Mutating an antibody against a bacterial beta-lactamase hydrolase-like protein

The target is the phosphatase-like domain-containing protein of this name, or one domain of it: MMSDAFSAIHNYRAVDDRLGTSGQPTEAQLADVARAGFMTVINLALHDDPRYSLADEAGTVRSLGLDYVHIPVQFVAPKQSELLAFFDAMDARTEEKVWMHCAANYRVTVFLGLYRMVRQGWPRERAFELMDGLWKPNDVWAAFIEEALAKKPSP

The starting antibody Fv, numbered sequentially along each chain, is: VH: QVQLVQSGAEVKKPGASVKLSCKASGYTSGINVIHWVRQAPGQSLEWLGWIVIPLGNTQYSQKFQDRVTITRDTSARTSYMELSSLRSGDTAVYFCARELGDDIPGYFDYWGKGTLVTVSS VL: DIQMTQSPDSLAVSLGERATINCKSSQSVLRESINKNLLAWYQQKPGQPPKVLIYWASNRASGVPDRFSASGSGTDFTLTISSLQAADVAVYYCHQDLNGRITFGQGTKVEIK

All structures and outcomes here are computed predictions, not measurements, and real binding may differ.

1. Heavy Ser29, in CDR-H1, hydrogen-bonds through its backbone to target Tyr106 and also bonds to the backbone of target Leu134, against which it rests. Is it true that S29N would impair recognition of the target? Not true; recognition is predicted to improve. The asparagine keeps those contacts and adds hydrogen bonds with target Asn11 and the backbone of Gly133. Its longer amide side chain probably reaches more of the loop's exposed backbone. This design becomes the template, the best so far, on which the next round builds.

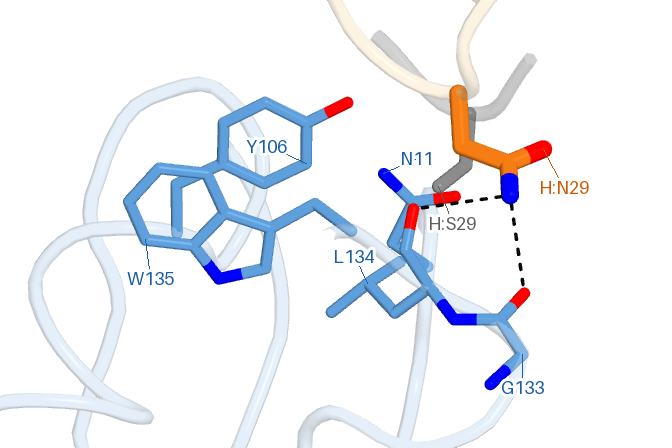
Heavy S29N near target Asn11, Tyr106, Gly133 and Leu134, with the old side chain gray, the new one orange and the target's residues blue. Each close-up shows one of several predicted models, with close polar atoms joined by dashes; the discussion ignores those that don't recur across predictions.

2. Heavy Asn29 now links to target Asn11, Tyr106, Gly133 and Leu134. Would N29L be a gain or a loss for binding? A predicted loss. Leucine only leans against target Tyr106, and the hydrogen bonds disappear. It is close to asparagine in size, so the missing polar group is the likely cause. Asparagine stays.

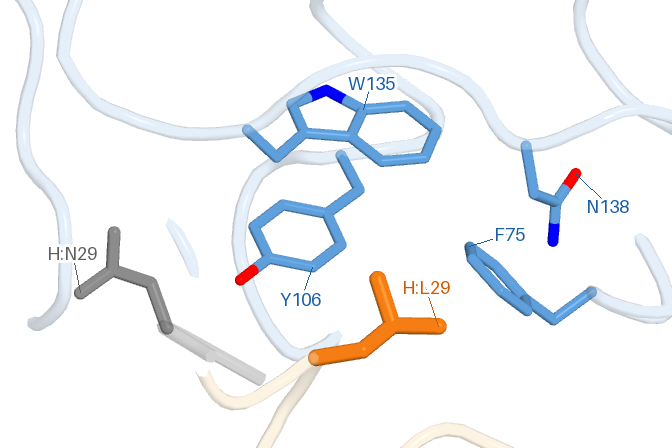
Heavy N29L near target Phe75, Tyr106 and Trp135, with the old binder superimposed on the new pose.

3. Heavy Asp102, in CDR-H3, touches target Ala103 and forms a salt bridge with Arg107. In the computational model, does D102K tighten or loosen the complex? It loosens the complex. Lysine lies along target Phe75 and Tyr106, but the salt bridge is gone. Bringing a positive charge close to the target's arginine probably costs more than the new packing returns. The template is unchanged.

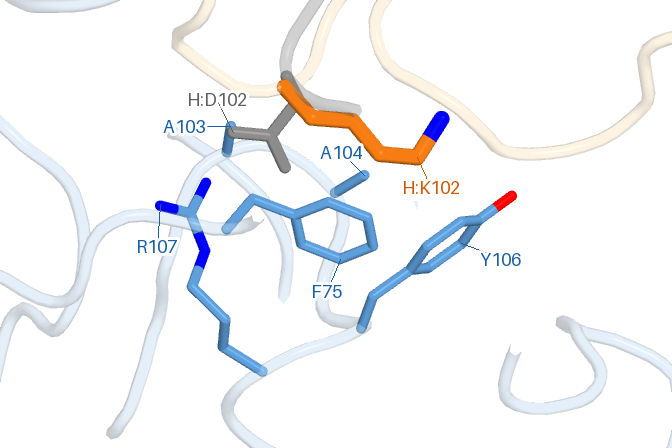
Heavy D102K among target Phe75, Ala103, Tyr106 and Arg107.

4. Heavy Gly30 makes a backbone hydrogen bond to target Tyr106, heavy Asp102 contacts target Ala103 and Arg107, and heavy Ile104 touches target Val76. Do G30A, D102V and I104P together leave affinity intact? No, predicted affinity actually increases. Heavy Ala30 keeps the backbone bond, heavy Pro104 still meets target Val76, and heavy Val102 trades the salt bridge for contact with target Phe75. Valine may suit that aromatic neighbor, and alanine and proline may stiffen their loops, but no single mutation can be credited. All three enter the template.

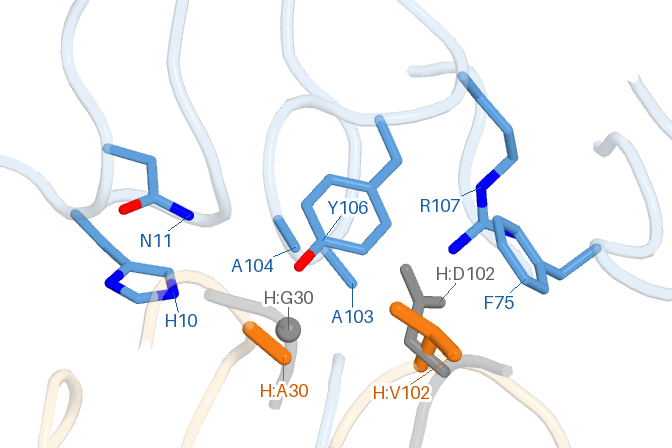
Heavy D102V and G30A with target His10, Phe75, Tyr106 and Arg107.

5. Heavy Thr28, in CDR-H1, has no consistent contact with the target. Does T28S improve binding? No, the prediction is roughly neutral. Serine just grazes target Tyr106, which heavy Asn29 now also leans on. Removing a methyl group at the edge of the interface seems to matter little, and threonine is kept.

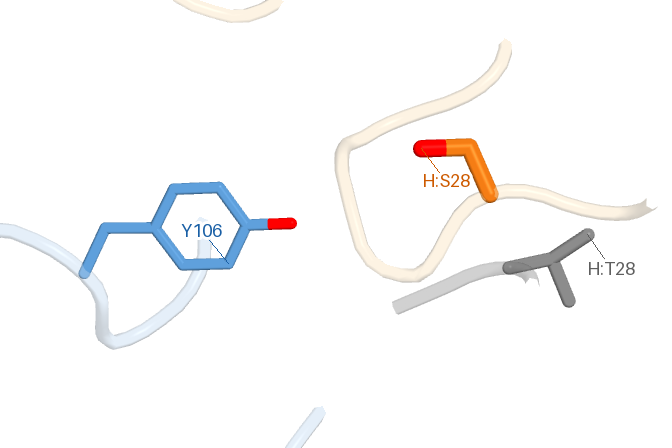
Heavy T28S beside target Tyr106.

6. Heavy Val52, in CDR-H2, sits against target Arg51. Does V52I strengthen the antibody's hold? No, modelled binding gets weaker. Isoleucine touches the same arginine, but heavy Asn57 loses its hydrogen bond to the backbone of target Pro50. The extra carbon may crowd a snug site and nudge the loop away. Valine remains.

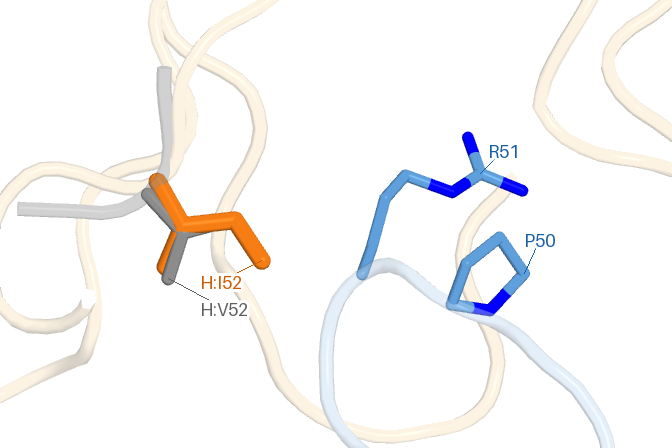
Heavy V52I next to target Pro50 and Arg51.

7. Heavy Tyr27 rests on target Leu134 and hydrogen-bonds to the backbone of Leu134 and Trp135. Heavy Pro54 touches target His10, and heavy Glu99 forms a salt bridge with target Arg51. Is it true that Y27V, P54L and E99N together would impair recognition? True, according to the prediction. Heavy Val27 falls out of contact, heavy Leu54 still touches target His10, and heavy Asn99 offers target Arg51 a neutral hydrogen bond. Losing the tyrosine's reach and losing the charge pair are both plausible causes, which this round cannot separate. None of the mutations is kept.

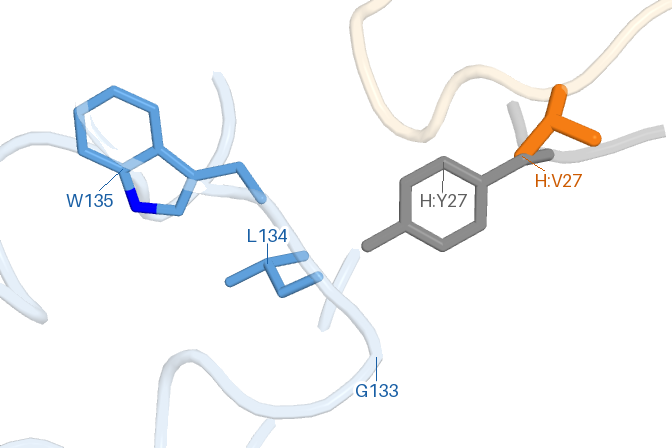
Heavy Y27V by target Gly133, Leu134 and Trp135.

8. Heavy Asp103, in CDR-H3, forms a salt bridge with target Arg107, hydrogen-bonds to the backbone of Phe75, and touches Leu46 and Tyr52. Would D103W be a gain or a loss? A loss, as modelled. Tryptophan retains the contacts with target Leu46 and Tyr52 but neither polar interaction. A large ring apparently cannot replace a carboxylate that both balances the arginine and accepts a backbone hydrogen bond. Aspartate stays.

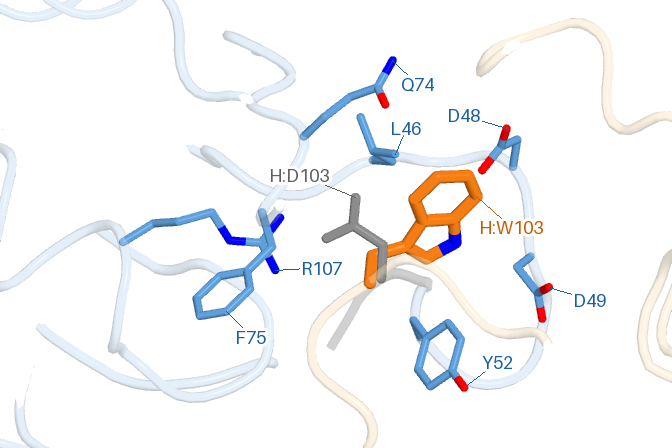
Heavy D103W among target Leu46, Tyr52, Phe75 and Arg107.

9. Heavy Pro54, in CDR-H2, lies against target His10. In the model, does P54D tighten or loosen the complex? It tightens the complex. Aspartate touches the same histidine, with no new hydrogen bond or salt bridge of its own. Elsewhere, heavy Val102 gains target Tyr106, heavy Pro104 shifts from target Val76 to Asp49, and heavy Ile31 moves from target His10 to Tyr52. An acid may suit the histidine, or removing proline may let the loops settle, but the contacts give no clear explanation. P54D joins the template.

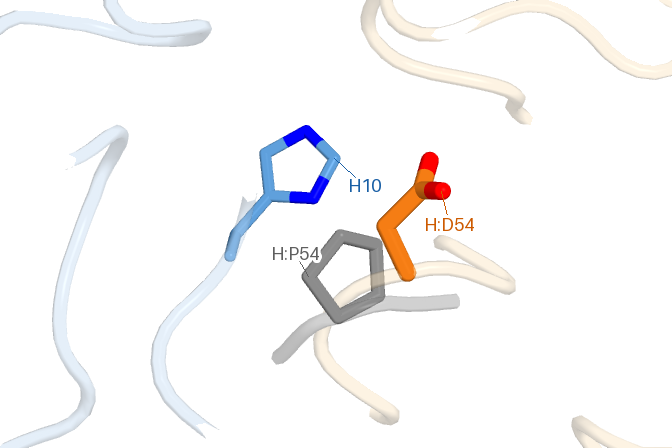
Heavy P54D beside target His10.

10. Light Ile34, in CDR-L1, rests against target Gln74. Does I34T leave affinity intact? No, predicted affinity drops. Threonine still reaches the glutamine, while several heavy-chain contacts rearrange, including the loss of the one between heavy Val102 and target Tyr106. The smaller, more polar side chain probably covers the glutamine less well. Isoleucine is retained.

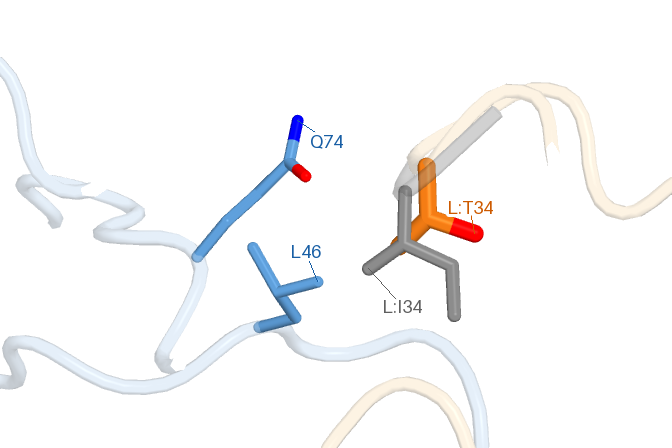
Light I34T near target Leu46 and Gln74.

11. In the current template, heavy Asp103 touches target Leu46, bonds to the backbone of Phe75 and pairs with Arg107. Does D103Y improve binding? No, it is predicted to make binding worse. Tyrosine merely lies against target Phe75, and neighboring heavy Val102 loses its backbone hydrogen bond to target Arg107. As with tryptophan, an uncharged ring seems a poor substitute for the acid. The template stands.

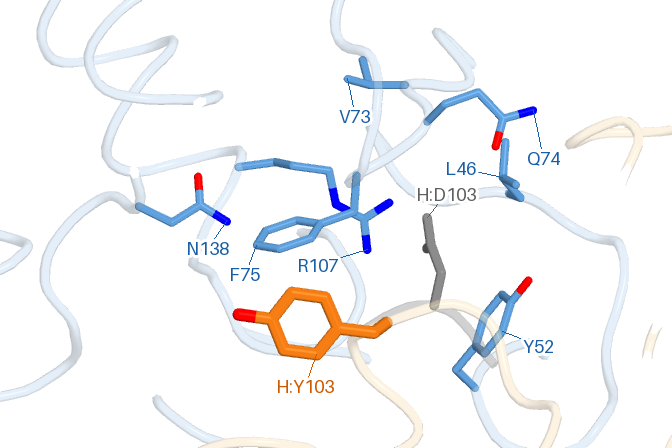
Heavy D103Y among target Leu46, Gln74, Phe75 and Arg107.

12. Heavy Asp103 again starts in contact with target Leu46, Phe75 and Arg107. Does D103E strengthen the hold on the target? No, computed binding stays roughly where it was. Glutamate preserves the salt bridge and the backbone hydrogen bond, and its longer chain adds packing against target Gln74 and Phe75. This suggests that the carboxylate matters more than the exact length. With no clear gain, aspartate stays.

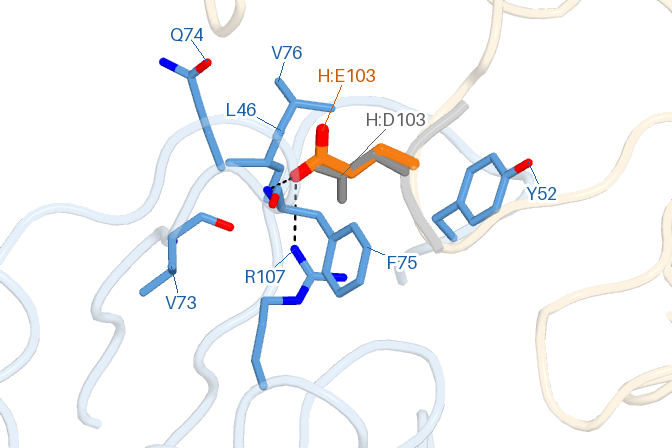
Heavy D103E with target Leu46, Gln74, Phe75 and Arg107.

13. Heavy Ile31 nestles against target Tyr52 and Ala103. Light Arg31 forms salt bridges with target Asp48 and Asp49, close to the like-charged Arg51, and light Asn99 skims target Asp49, Pro50 and Arg51. Is it true that heavy I31K with light R31K and N99F would impair recognition? True, and the predicted loss is large. Heavy Lys31 turns toward target His10 and Gln24, light Lys31 keeps the salt bridges, and light Phe99 makes only glancing contact. Replacing a hydrophobic contact with a charged side chain at heavy position 31 is a plausible cause, though the mutations are not tested separately. All are discarded.

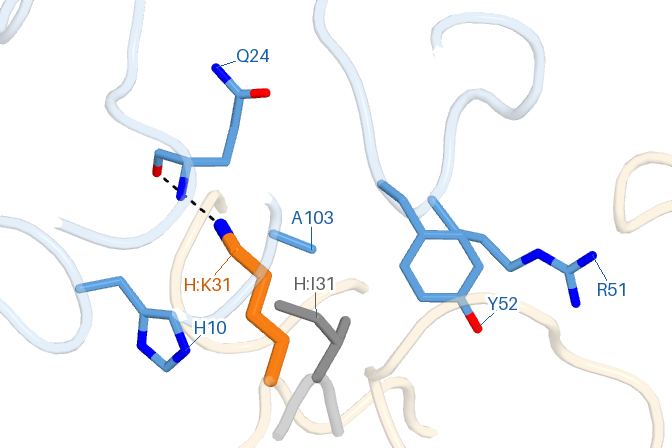
Heavy I31K among target His10, Gln24, Tyr52 and Ala103.

14. Light Asn99, in CDR-L3, only brushes target Asp49, Pro50 and Arg51. Would N99E be a gain or a loss? Neither one, in the prediction. Glutamate stays just as loosely engaged and forms no salt bridge with the arginine. It may be too peripheral to matter, or the target's nearby aspartates may offset any attraction. Asparagine remains.

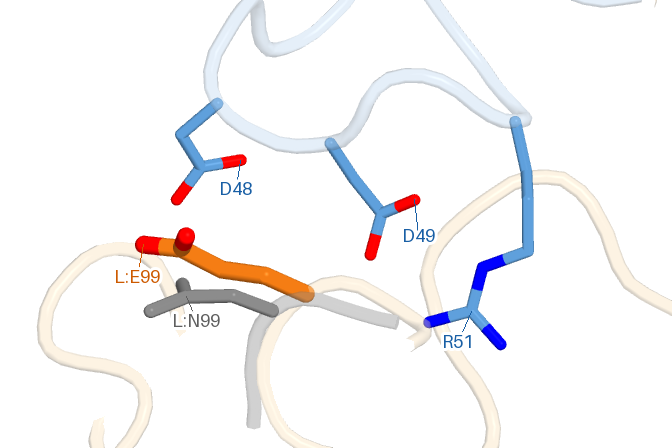
Light N99E near target Asp48, Asp49 and Arg51.

15. Heavy Trp50, in CDR-H2, lies against target Pro50 and Arg51. In the model, does W50Y tighten or loosen the complex? Neither; the modelled complex is about as stable as before. Tyrosine gives up the proline but keeps the arginine. Either aromatic ring can provide a flat face for an arginine, which is probably the main job here. The template keeps tryptophan.

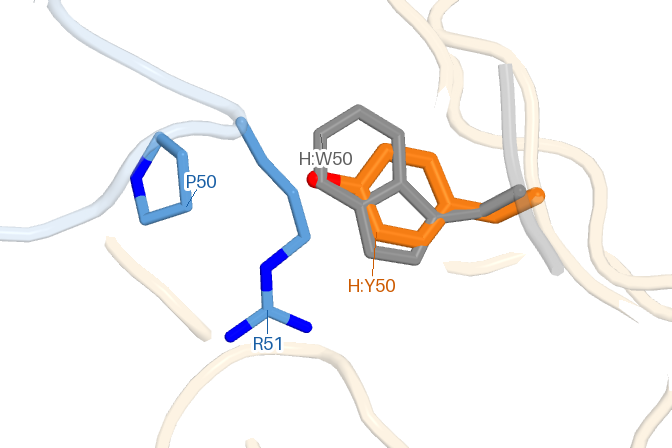
Heavy W50Y against target Pro50 and Arg51.

16. Heavy Leu55 touches target Gln24, heavy Asp103 engages target Leu46, Phe75 and Arg107, and light Leu98 grazes target Asp49. Do heavy L55N and D103R with light L98F leave affinity intact? No, predicted affinity drops sharply. None of the new residues holds a lasting contact, and heavy Val102 loses its backbone bond to target Arg107. Putting a positive charge where an acid paired with that arginine is a likely contributor, in line with the other mutations at heavy position 103, but its share is unknown. None is carried forward.

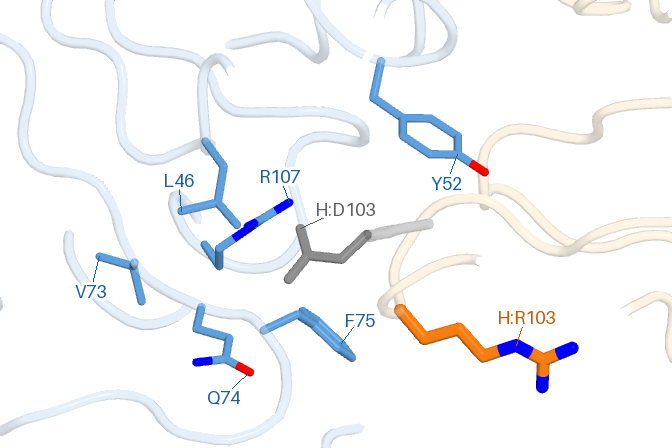
Heavy D103R near target Leu46, Phe75 and Arg107.

17. Heavy Pro104, in CDR-H3, fits against target Asp49 and Tyr52. Does P104A improve binding? No, it makes modelled binding worse. Alanine loses touch with the target, and contacts in the other heavy-chain loops shift. The proline ring probably supplies both packing surface and a restraint on the loop's shape. Proline stays.

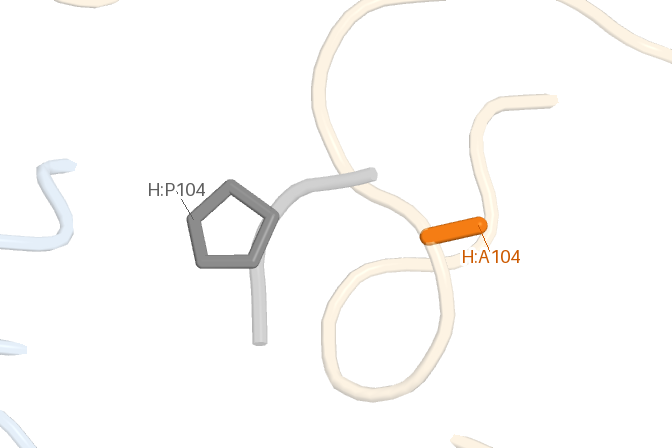
Heavy P104A, with the old binder superimposed on the new pose and no target residue close enough to draw.

The best design overall is the template from round 9, carrying heavy S29N, G30A, P54D, D102V and I104P. It is predicted to bind far better than the starting antibody, and its interface is modelled with confidence.

Its sequence is: VH: QVQLVQSGAEVKKPGASVKLSCKASGYTNAINVIHWVRQAPGQSLEWLGWIVIDLGNTQYSQKFQDRVTITRDTSARTSYMELSSLRSGDTAVYFCARELGVDPPGYFDYWGKGTLVTVSS VL: DIQMTQSPDSLAVSLGERATINCKSSQSVLRESINKNLLAWYQQKPGQPPKVLIYWASNRASGVPDRFSASGSGTDFTLTISSLQAADVAVYYCHQDLNGRITFGQGTKVEIK

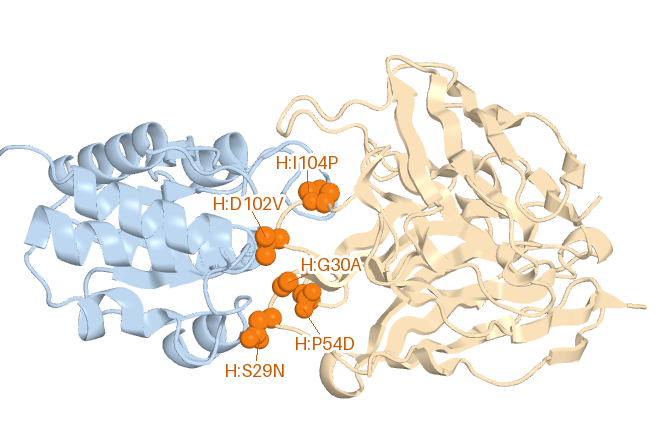
The final complex, with the target pale blue, the binder pale orange and the side chains that differ from the start shown as orange spheres.

What does this target want from a binder? Most clearly, the predictions favor an acid at heavy position 103, either aspartate or glutamate, to pair with target Arg107 and the backbone of Phe75. They also favor asparagine at heavy position 29, hydrogen-bonding to the backbone of target Gly133 and Leu134. Around target Arg51, they favor an aromatic ring at heavy position 50 and a compact valine at heavy 52. The best model also pairs that arginine with heavy Glu99 and light Asp97, and target Asp48 and Asp49 with light Arg31, though none of these charges is tested alone.

The predictions further favor heavy Asp54 beside target His10, heavy Pro104 against target Asp49 and Tyr52, and light Ile34 against target Gln74. Heavy Ala30, Ile31 and Val102 belong to the best design, but their support comes only from combined mutations. Small changes at heavy position 28 and light position 99 make little predicted difference.

The predictions argue against positive charges facing target Arg107, aromatic rings in place of the acid at heavy 103, and leucine in place of the hydrogen-bonding residue at heavy 29. They also disfavor extra bulk at heavy 52 and smaller side chains at heavy 104 or light 34.